A lone arginine stands out among the glutamines, alanines and leucines of this site on a DUF190 domain-containing protein from Ideonella. It sits in a loop beside a largely helical surface, and the binder facing it is an antibody Fv. Every structure and every shift in binding described here is computed, not measured.

Target: MQGFQITIFTGEGRRHGHQTMGAWLLETVRQLGIRGATLSTGVEGIGRDGRLHSAHFFELADQPVTLTLVVTEAQWALLAQALTQAQADLFYVKVPAEFGVLGAPNPPA

Starting design: VH: QITLKESGPTLVKPTQTLTLTCTFSGFSLSTLGMAVSWIRQPPGKALEWLASIIGETLKVYNPSLKSRLTVTKDTSKNQVVLTMTNMDPVDTATYYCARVYGLKFDYWGQGTLVTVSS VL: DIQMTQSPSSLSTSVGDRVTITCRASQDIDDYLAWYQQKPGKAPKLLIYDADTLQSGVASRFSGSGSGTDFTFTISSLQPEDVATYFCQQSSSLFMTFGQGTKLEIK

HC and LC mark the antibody's heavy and light chains, each numbered sequentially. At the start, HC Ile54 and HC Leu103 rest on target Leu78, LC Asp31 forms a salt bridge with target Arg35, and other CDR-L1 residues gather around target Met1. Each design is made from, and compared with, the best one so far, called the parent.

## Design 1: HC 56

Problem: Does changing HC glutamate 56 to aspartate leave predicted binding better or worse than the parent's?

Solution: Neither; predicted binding is about equal, and the parent stays. Both versions of this CDR-H2 residue lie against target Gln85 and hydrogen-bond to it through their backbone, which a shorter side chain need not disturb.

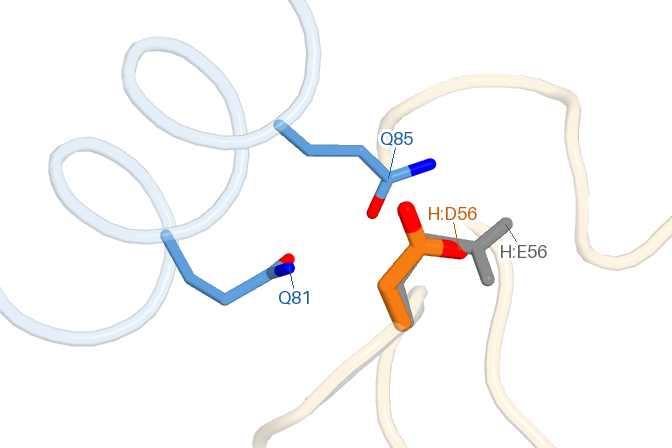
HC glutamate 56 to aspartate near target Gln81 and Gln85, with the old side chain gray, the new one orange and target residues blue. Each close-up shows one of several predicted models, with close polar atoms joined by dashes; the text follows the consensus of the predictions, so the two can differ.

## Design 2: LC 91

Problem: Is LC serine 91 to valine worth pursuing for binding?

Solution: Yes, it is predicted to bind better and becomes the parent. The serine in CDR-L3 has no steady target contact, and valine only grazes target Ala74. Elsewhere, HC Leu103 gains contact with target Ala74, HC Leu32 reaches target Gln85, and the LC Ser92 backbone hydrogen-bonds to target Thr72. The nonpolar, branched valine may help indirectly by settling the loops.

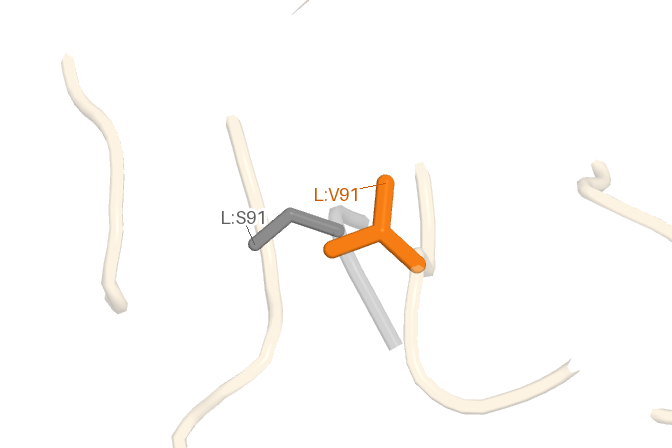
LC serine 91 to valine, with no target residue close enough to be drawn.

## Design 3: HC 33 and 102

Problem: Where does a design combining HC glycine 33 to glutamate and HC glycine 102 to tyrosine stand relative to the parent?

Solution: Far behind in predicted binding, so both changes are dropped. In the parent, HC Gly33 in CDR-H1 brushes target Leu32 and Leu78, while HC Gly102 in CDR-H3 brushes target Leu32. The new design cannot be placed reliably on the target. Crowding, or a charge beside the leucines, is plausible, but neither change can be blamed individually.

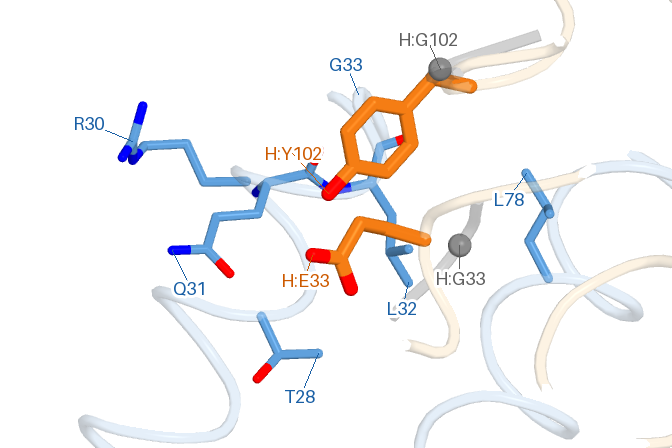
HC glycine 33 to glutamate and glycine 102 to tyrosine, laid onto the parent's pose near target Gln31, Leu32 and Leu78.

## Design 4: HC 32

Problem: What would you expect HC leucine 32 to serine to do to the strength of binding, if anything?

Solution: It is predicted to weaken it, and the parent stays. This CDR-H1 leucine lies against target Ala82 and Gln85, whereas serine scarcely reaches target Leu32 and Ala82. LC Leu94 also loses target Ala74 and Ala77, although the LC Ser67 backbone gains a hydrogen bond to target Asn106. A small polar residue probably covers this helical surface too poorly.

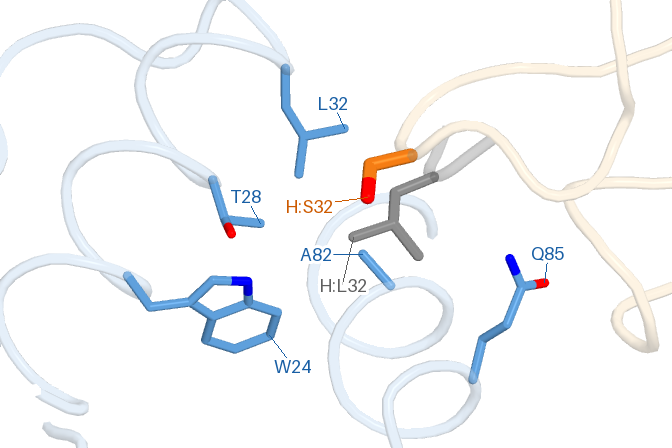
HC leucine 32 to serine among target Trp24, Thr28, Leu32, Ala82 and Gln85.

## Design 5: HC 102

Problem: Does HC glycine 102 to lysine reduce how well the antibody holds the target?

Solution: No, the predicted hold becomes firmer, and lysine is carried forward. Where glycine only brushes target Leu32, lysine rests against it and hydrogen-bonds to the backbone of target Gln31. Its hydrocarbon stem and polar tip seem to suit this mixed surface. HC Leu32 also trades target Gln85 for target Thr28, Gln31 and Leu32, while LC Leu94 loses target Ala77.

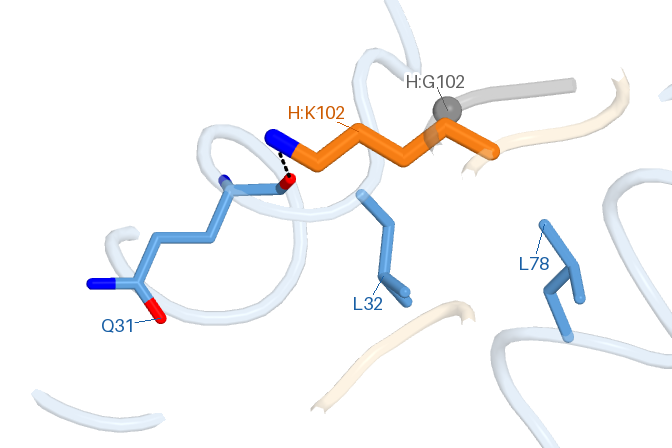
HC glycine 102 to lysine beside target Gln31, Leu32 and Leu78.

## Design 6: LC 95 and 96

Problem: Is a design with LC phenylalanine 95 to proline and LC methionine 96 to phenylalanine a poorer binder than the parent?

Solution: No, it is a better binder by prediction and becomes the parent. In CDR-L3, proline gives up a faint contact with target Glu73, while the new phenylalanine sits against target Ala74, which methionine hardly reaches. HC Thr57 and the HC Leu58 backbone gain hydrogen bonds to target Gln81. The ring may cover the small alanine while proline stiffens the loop, but their contributions cannot be separated.

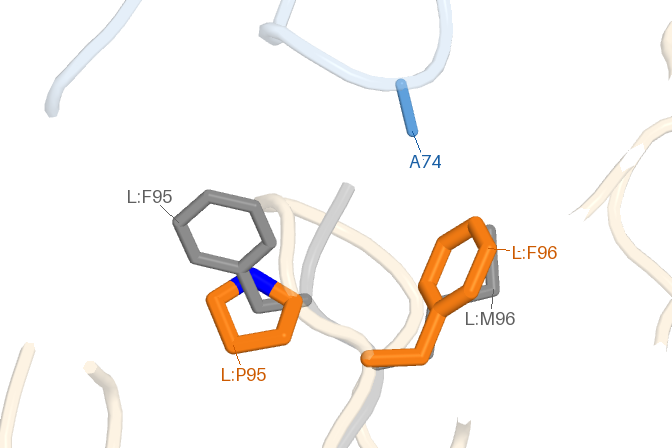
LC phenylalanine 95 to proline and methionine 96 to phenylalanine, with target Ala74.

## Design 7: HC 103

Problem: Does HC leucine 103 to methionine leave the antibody binding better or worse than the parent?

Solution: Far worse in the prediction, so leucine stays. Both side chains reach from CDR-H3 to target Ala74 and Leu78, so the contacts do not explain the loss. Perhaps branched leucine fits in a way that the more flexible methionine cannot.

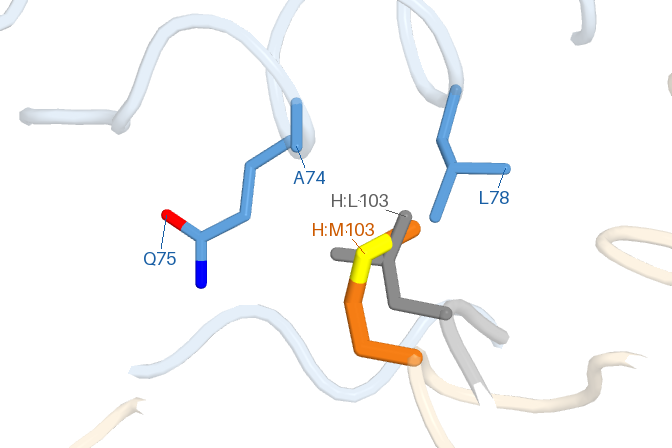
HC leucine 103 to methionine beside target Ala74, Gln75 and Leu78.

## Design 8: HC 58 and LC 32

Problem: Is HC leucine 58 to serine, together with LC tyrosine 32 to asparagine, worth pursuing?

Solution: Not for binding, which is predicted to be about unchanged; the parent stays. Serine in CDR-H2 still touches target Gln81 but loses target Ala77 and the backbone hydrogen bond to that glutamine. The HC Thr57 bond goes too. In CDR-L1, tyrosine lies against target Met1, Arg35 and Thr72 and hydrogen-bonds to target Arg35 and Gln75, whereas asparagine just skims target Met1 and Thr72. HC Ile54 picks up target Ala77, which may partly compensate.

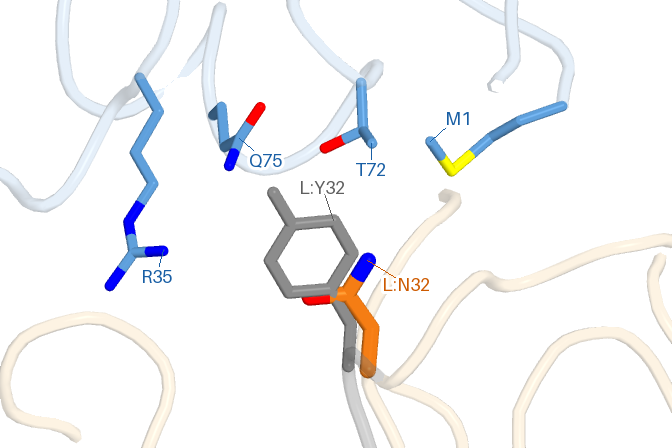
LC tyrosine 32 to asparagine among target Met1, Arg35, Thr72 and Gln75.

## Design 9: LC 93

Problem: Where does LC serine 93 to tyrosine place the design relative to the parent?

Solution: Behind it in predicted binding, so serine stays. This CDR-L3 serine lightly touches target Glu73, while tyrosine leans on target Gln2 and hydrogen-bonds to its backbone. The added contacts do not explain the decline, though accommodating a large ring may carry a cost.

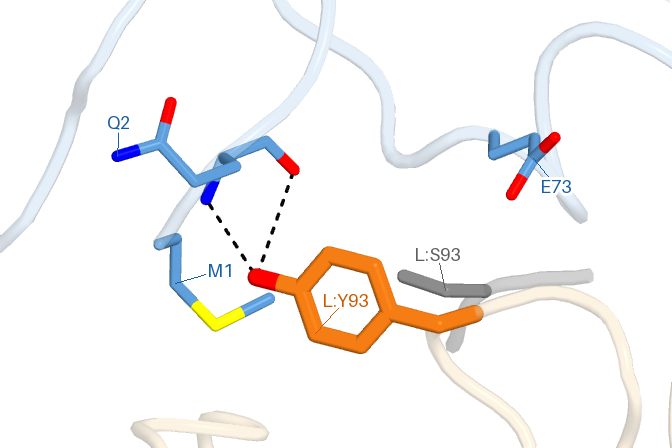
LC serine 93 to tyrosine near target Met1, Gln2 and Glu73.

## Design 10: HC 32

Problem: What, if anything, should HC leucine 32 to phenylalanine do to binding strength?

Solution: Probably nothing, according to the prediction, and leucine stays. The ring keeps target Thr28 and Ala82 and exchanges target Gln31 and Leu32 for target Trp24 and Gln85. HC Thr57 and HC Leu58 lose their hydrogen bonds to target Gln81. Taken with the serine result, this suggests that nonpolar bulk matters more here than exact shape.

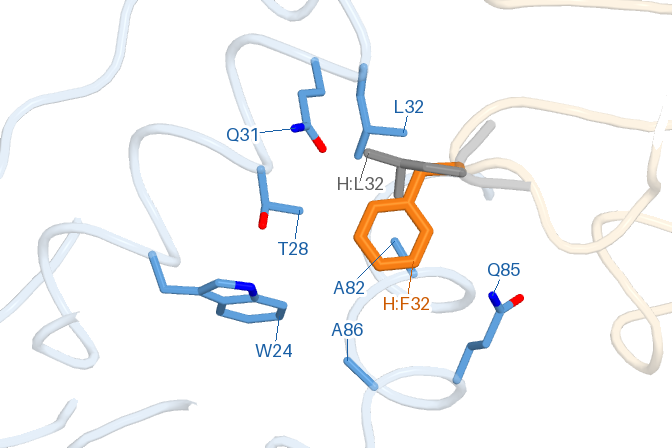
HC leucine 32 to phenylalanine among target Trp24, Thr28, Gln31, Leu32, Ala82 and Gln85.

## Design 11: LC 28

Problem: Does LC aspartate 28 to leucine loosen the hold on the target?

Solution: No, the modelled hold is essentially unaffected, and the parent stays. Either residue in this CDR-L1 position rests on target Met1, a contact that apparently needs no negative charge.

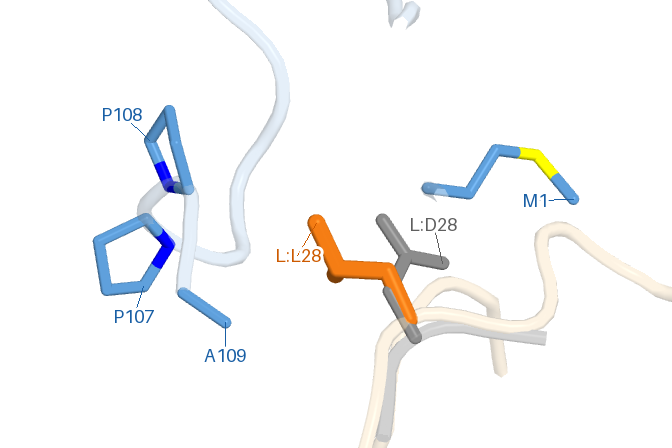
LC aspartate 28 to leucine near target Met1, Pro107, Pro108 and Ala109.

## Design 12: HC 56

Problem: Does HC glutamate 56 to leucine make a poorer binder than the parent?

Solution: No, an equivalent one by prediction, so glutamate stays. Leucine keeps both the packing and the backbone hydrogen bond with target Gln85, although HC Thr57 and HC Leu58 lose their bonds to target Gln81. As with aspartate, the side chain's identity seems to matter little.

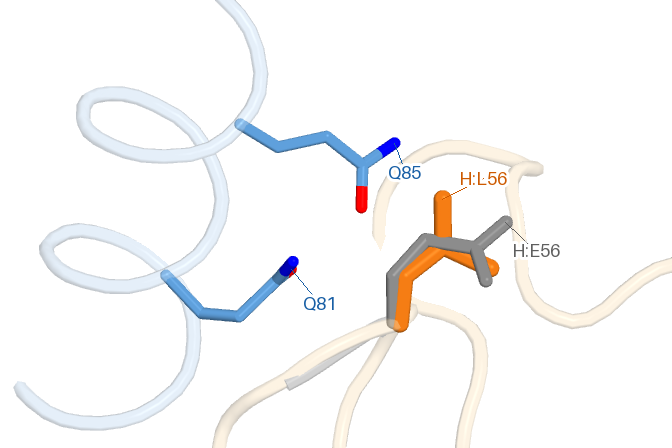
HC glutamate 56 to leucine beside target Gln81 and Gln85.

## Design 13: LC 32

Problem: Is binding better or worse than the parent's after changing LC tyrosine 32 to leucine?

Solution: Neither; computed binding looks about equal, and tyrosine stays. Leucine gives up the hydrogen bonds to target Arg35 and Gln75 and the ring's packing, making only glancing contact with target Thr72 and Gln75. Tyrosine's contacts therefore appear to bring little net benefit, perhaps because water can satisfy the same polar groups.

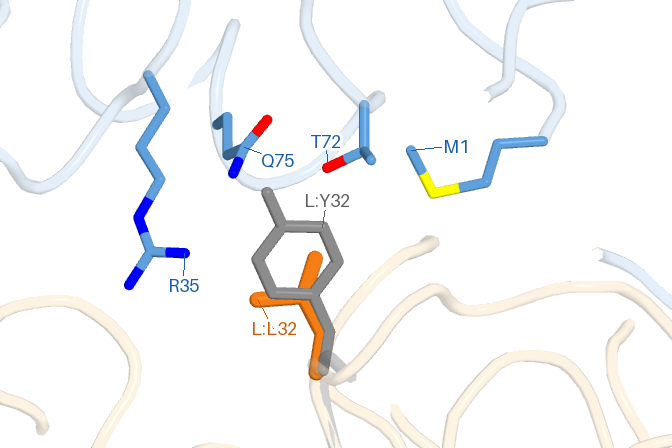
LC tyrosine 32 to leucine among target Met1, Arg35, Thr72 and Gln75.

## Design 14: HC 30

Problem: Is HC serine 30 to threonine worth pursuing?

Solution: Not for binding, which is expected to be about the same; serine stays. This CDR-H1 position hydrogen-bonds to target Gln85 through its backbone, and threonine's extra methyl group leaves that bond intact.

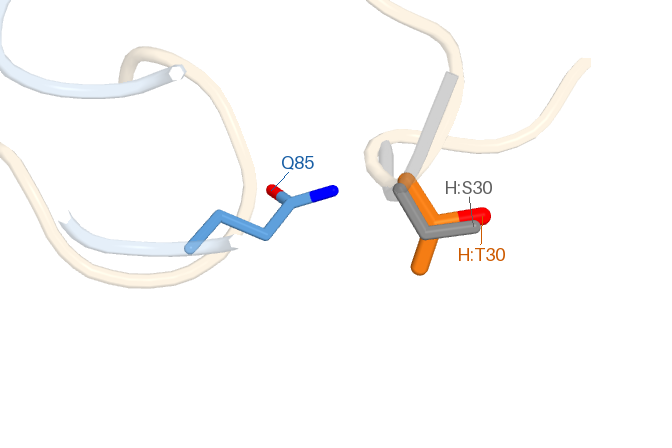
HC serine 30 to threonine beside target Gln85.

## Design 15: LC 32

Problem: Where does LC tyrosine 32 to phenylalanine stand against the parent?

Solution: Level with it in predicted binding, so the parent stays. The ring lies against target Met1, Thr72 and Gln75, but leaves target Arg35 and, lacking a hydroxyl, makes none of tyrosine's hydrogen bonds. Those bonds again look dispensable.

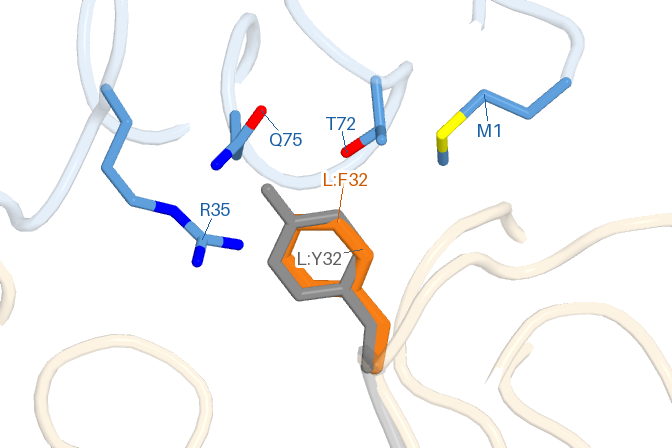
LC tyrosine 32 to phenylalanine among target Met1, Arg35, Thr72 and Gln75.

## Design 16: HC 54

Problem: What effect, if any, would you expect HC isoleucine 54 to threonine to have on binding?

Solution: It is predicted to weaken it greatly, so isoleucine stays. In the parent, this CDR-H2 residue presses against target Leu78 and Gln81. With threonine, no dependable arrangement of the complex emerges. Threonine is similarly branched but smaller and polar, so a likely cause is the loss of nonpolar cover for target Leu78.

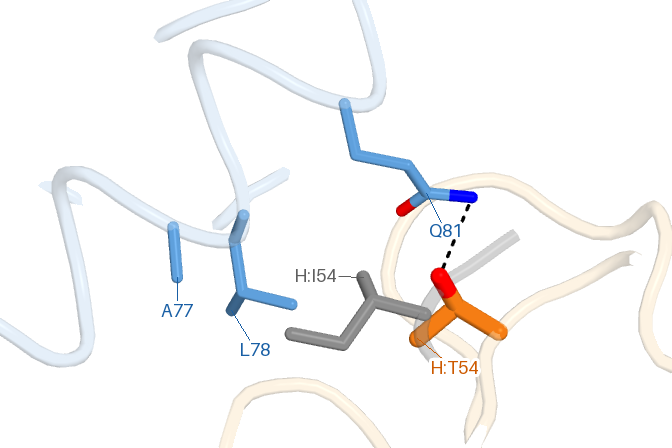
HC isoleucine 54 to threonine near target Ala77, Leu78 and Gln81.

## What the target favors

Design 6 is the best overall, with far better predicted binding than the start and a moderately confident modelled interface. It carries HC glycine 102 to lysine, LC serine 91 to valine, LC phenylalanine 95 to proline and LC methionine 96 to phenylalanine.

Final design: VH: QITLKESGPTLVKPTQTLTLTCTFSGFSLSTLGMAVSWIRQPPGKALEWLASIIGETLKVYNPSLKSRLTVTKDTSKNQVVLTMTNMDPVDTATYYCARVYKLKFDYWGQGTLVTVSS VL: DIQMTQSPSSLSTSVGDRVTITCRASQDIDDYLAWYQQKPGKAPKLLIYDADTLQSGVASRFSGSGSGTDFTFTISSLQPEDVATYFCQQVSSLPFTFGQGTKLEIK

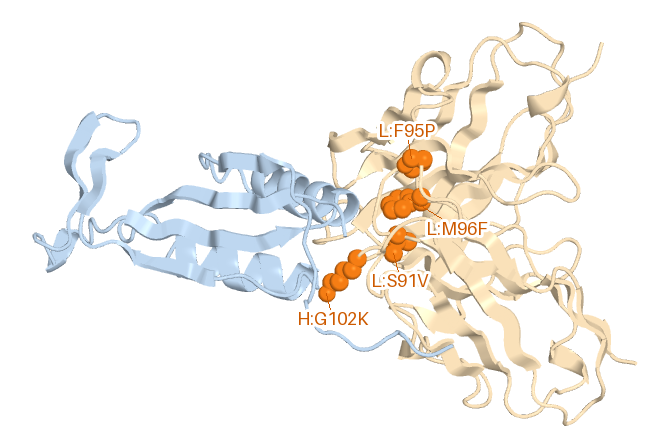
The whole final complex, with the target pale blue, the antibody pale orange and the side chains that differ from the start as orange spheres.

The predictions favor a closely fitted nonpolar core over target Ala74 and Leu78: isoleucine at HC 54 and leucine at HC 103, supported by LC Val91 and the pairing of LC Pro95 with LC Phe96. Near target Gln31 and Leu32, they favor a large nonpolar residue at HC 32 and lysine at HC 102.

They are more permissive at HC 30 and HC 56, which bond to target Gln85 through the backbone, and at LC 28 and LC 32. LC Asp30 and LC Asp31 form salt bridges with target Arg35, though no design tests their importance.

The predictions argue against small polar residues at HC 32 or HC 54, methionine at HC 103, tyrosine at LC 93, and glutamate at HC 33 combined with tyrosine at HC 102.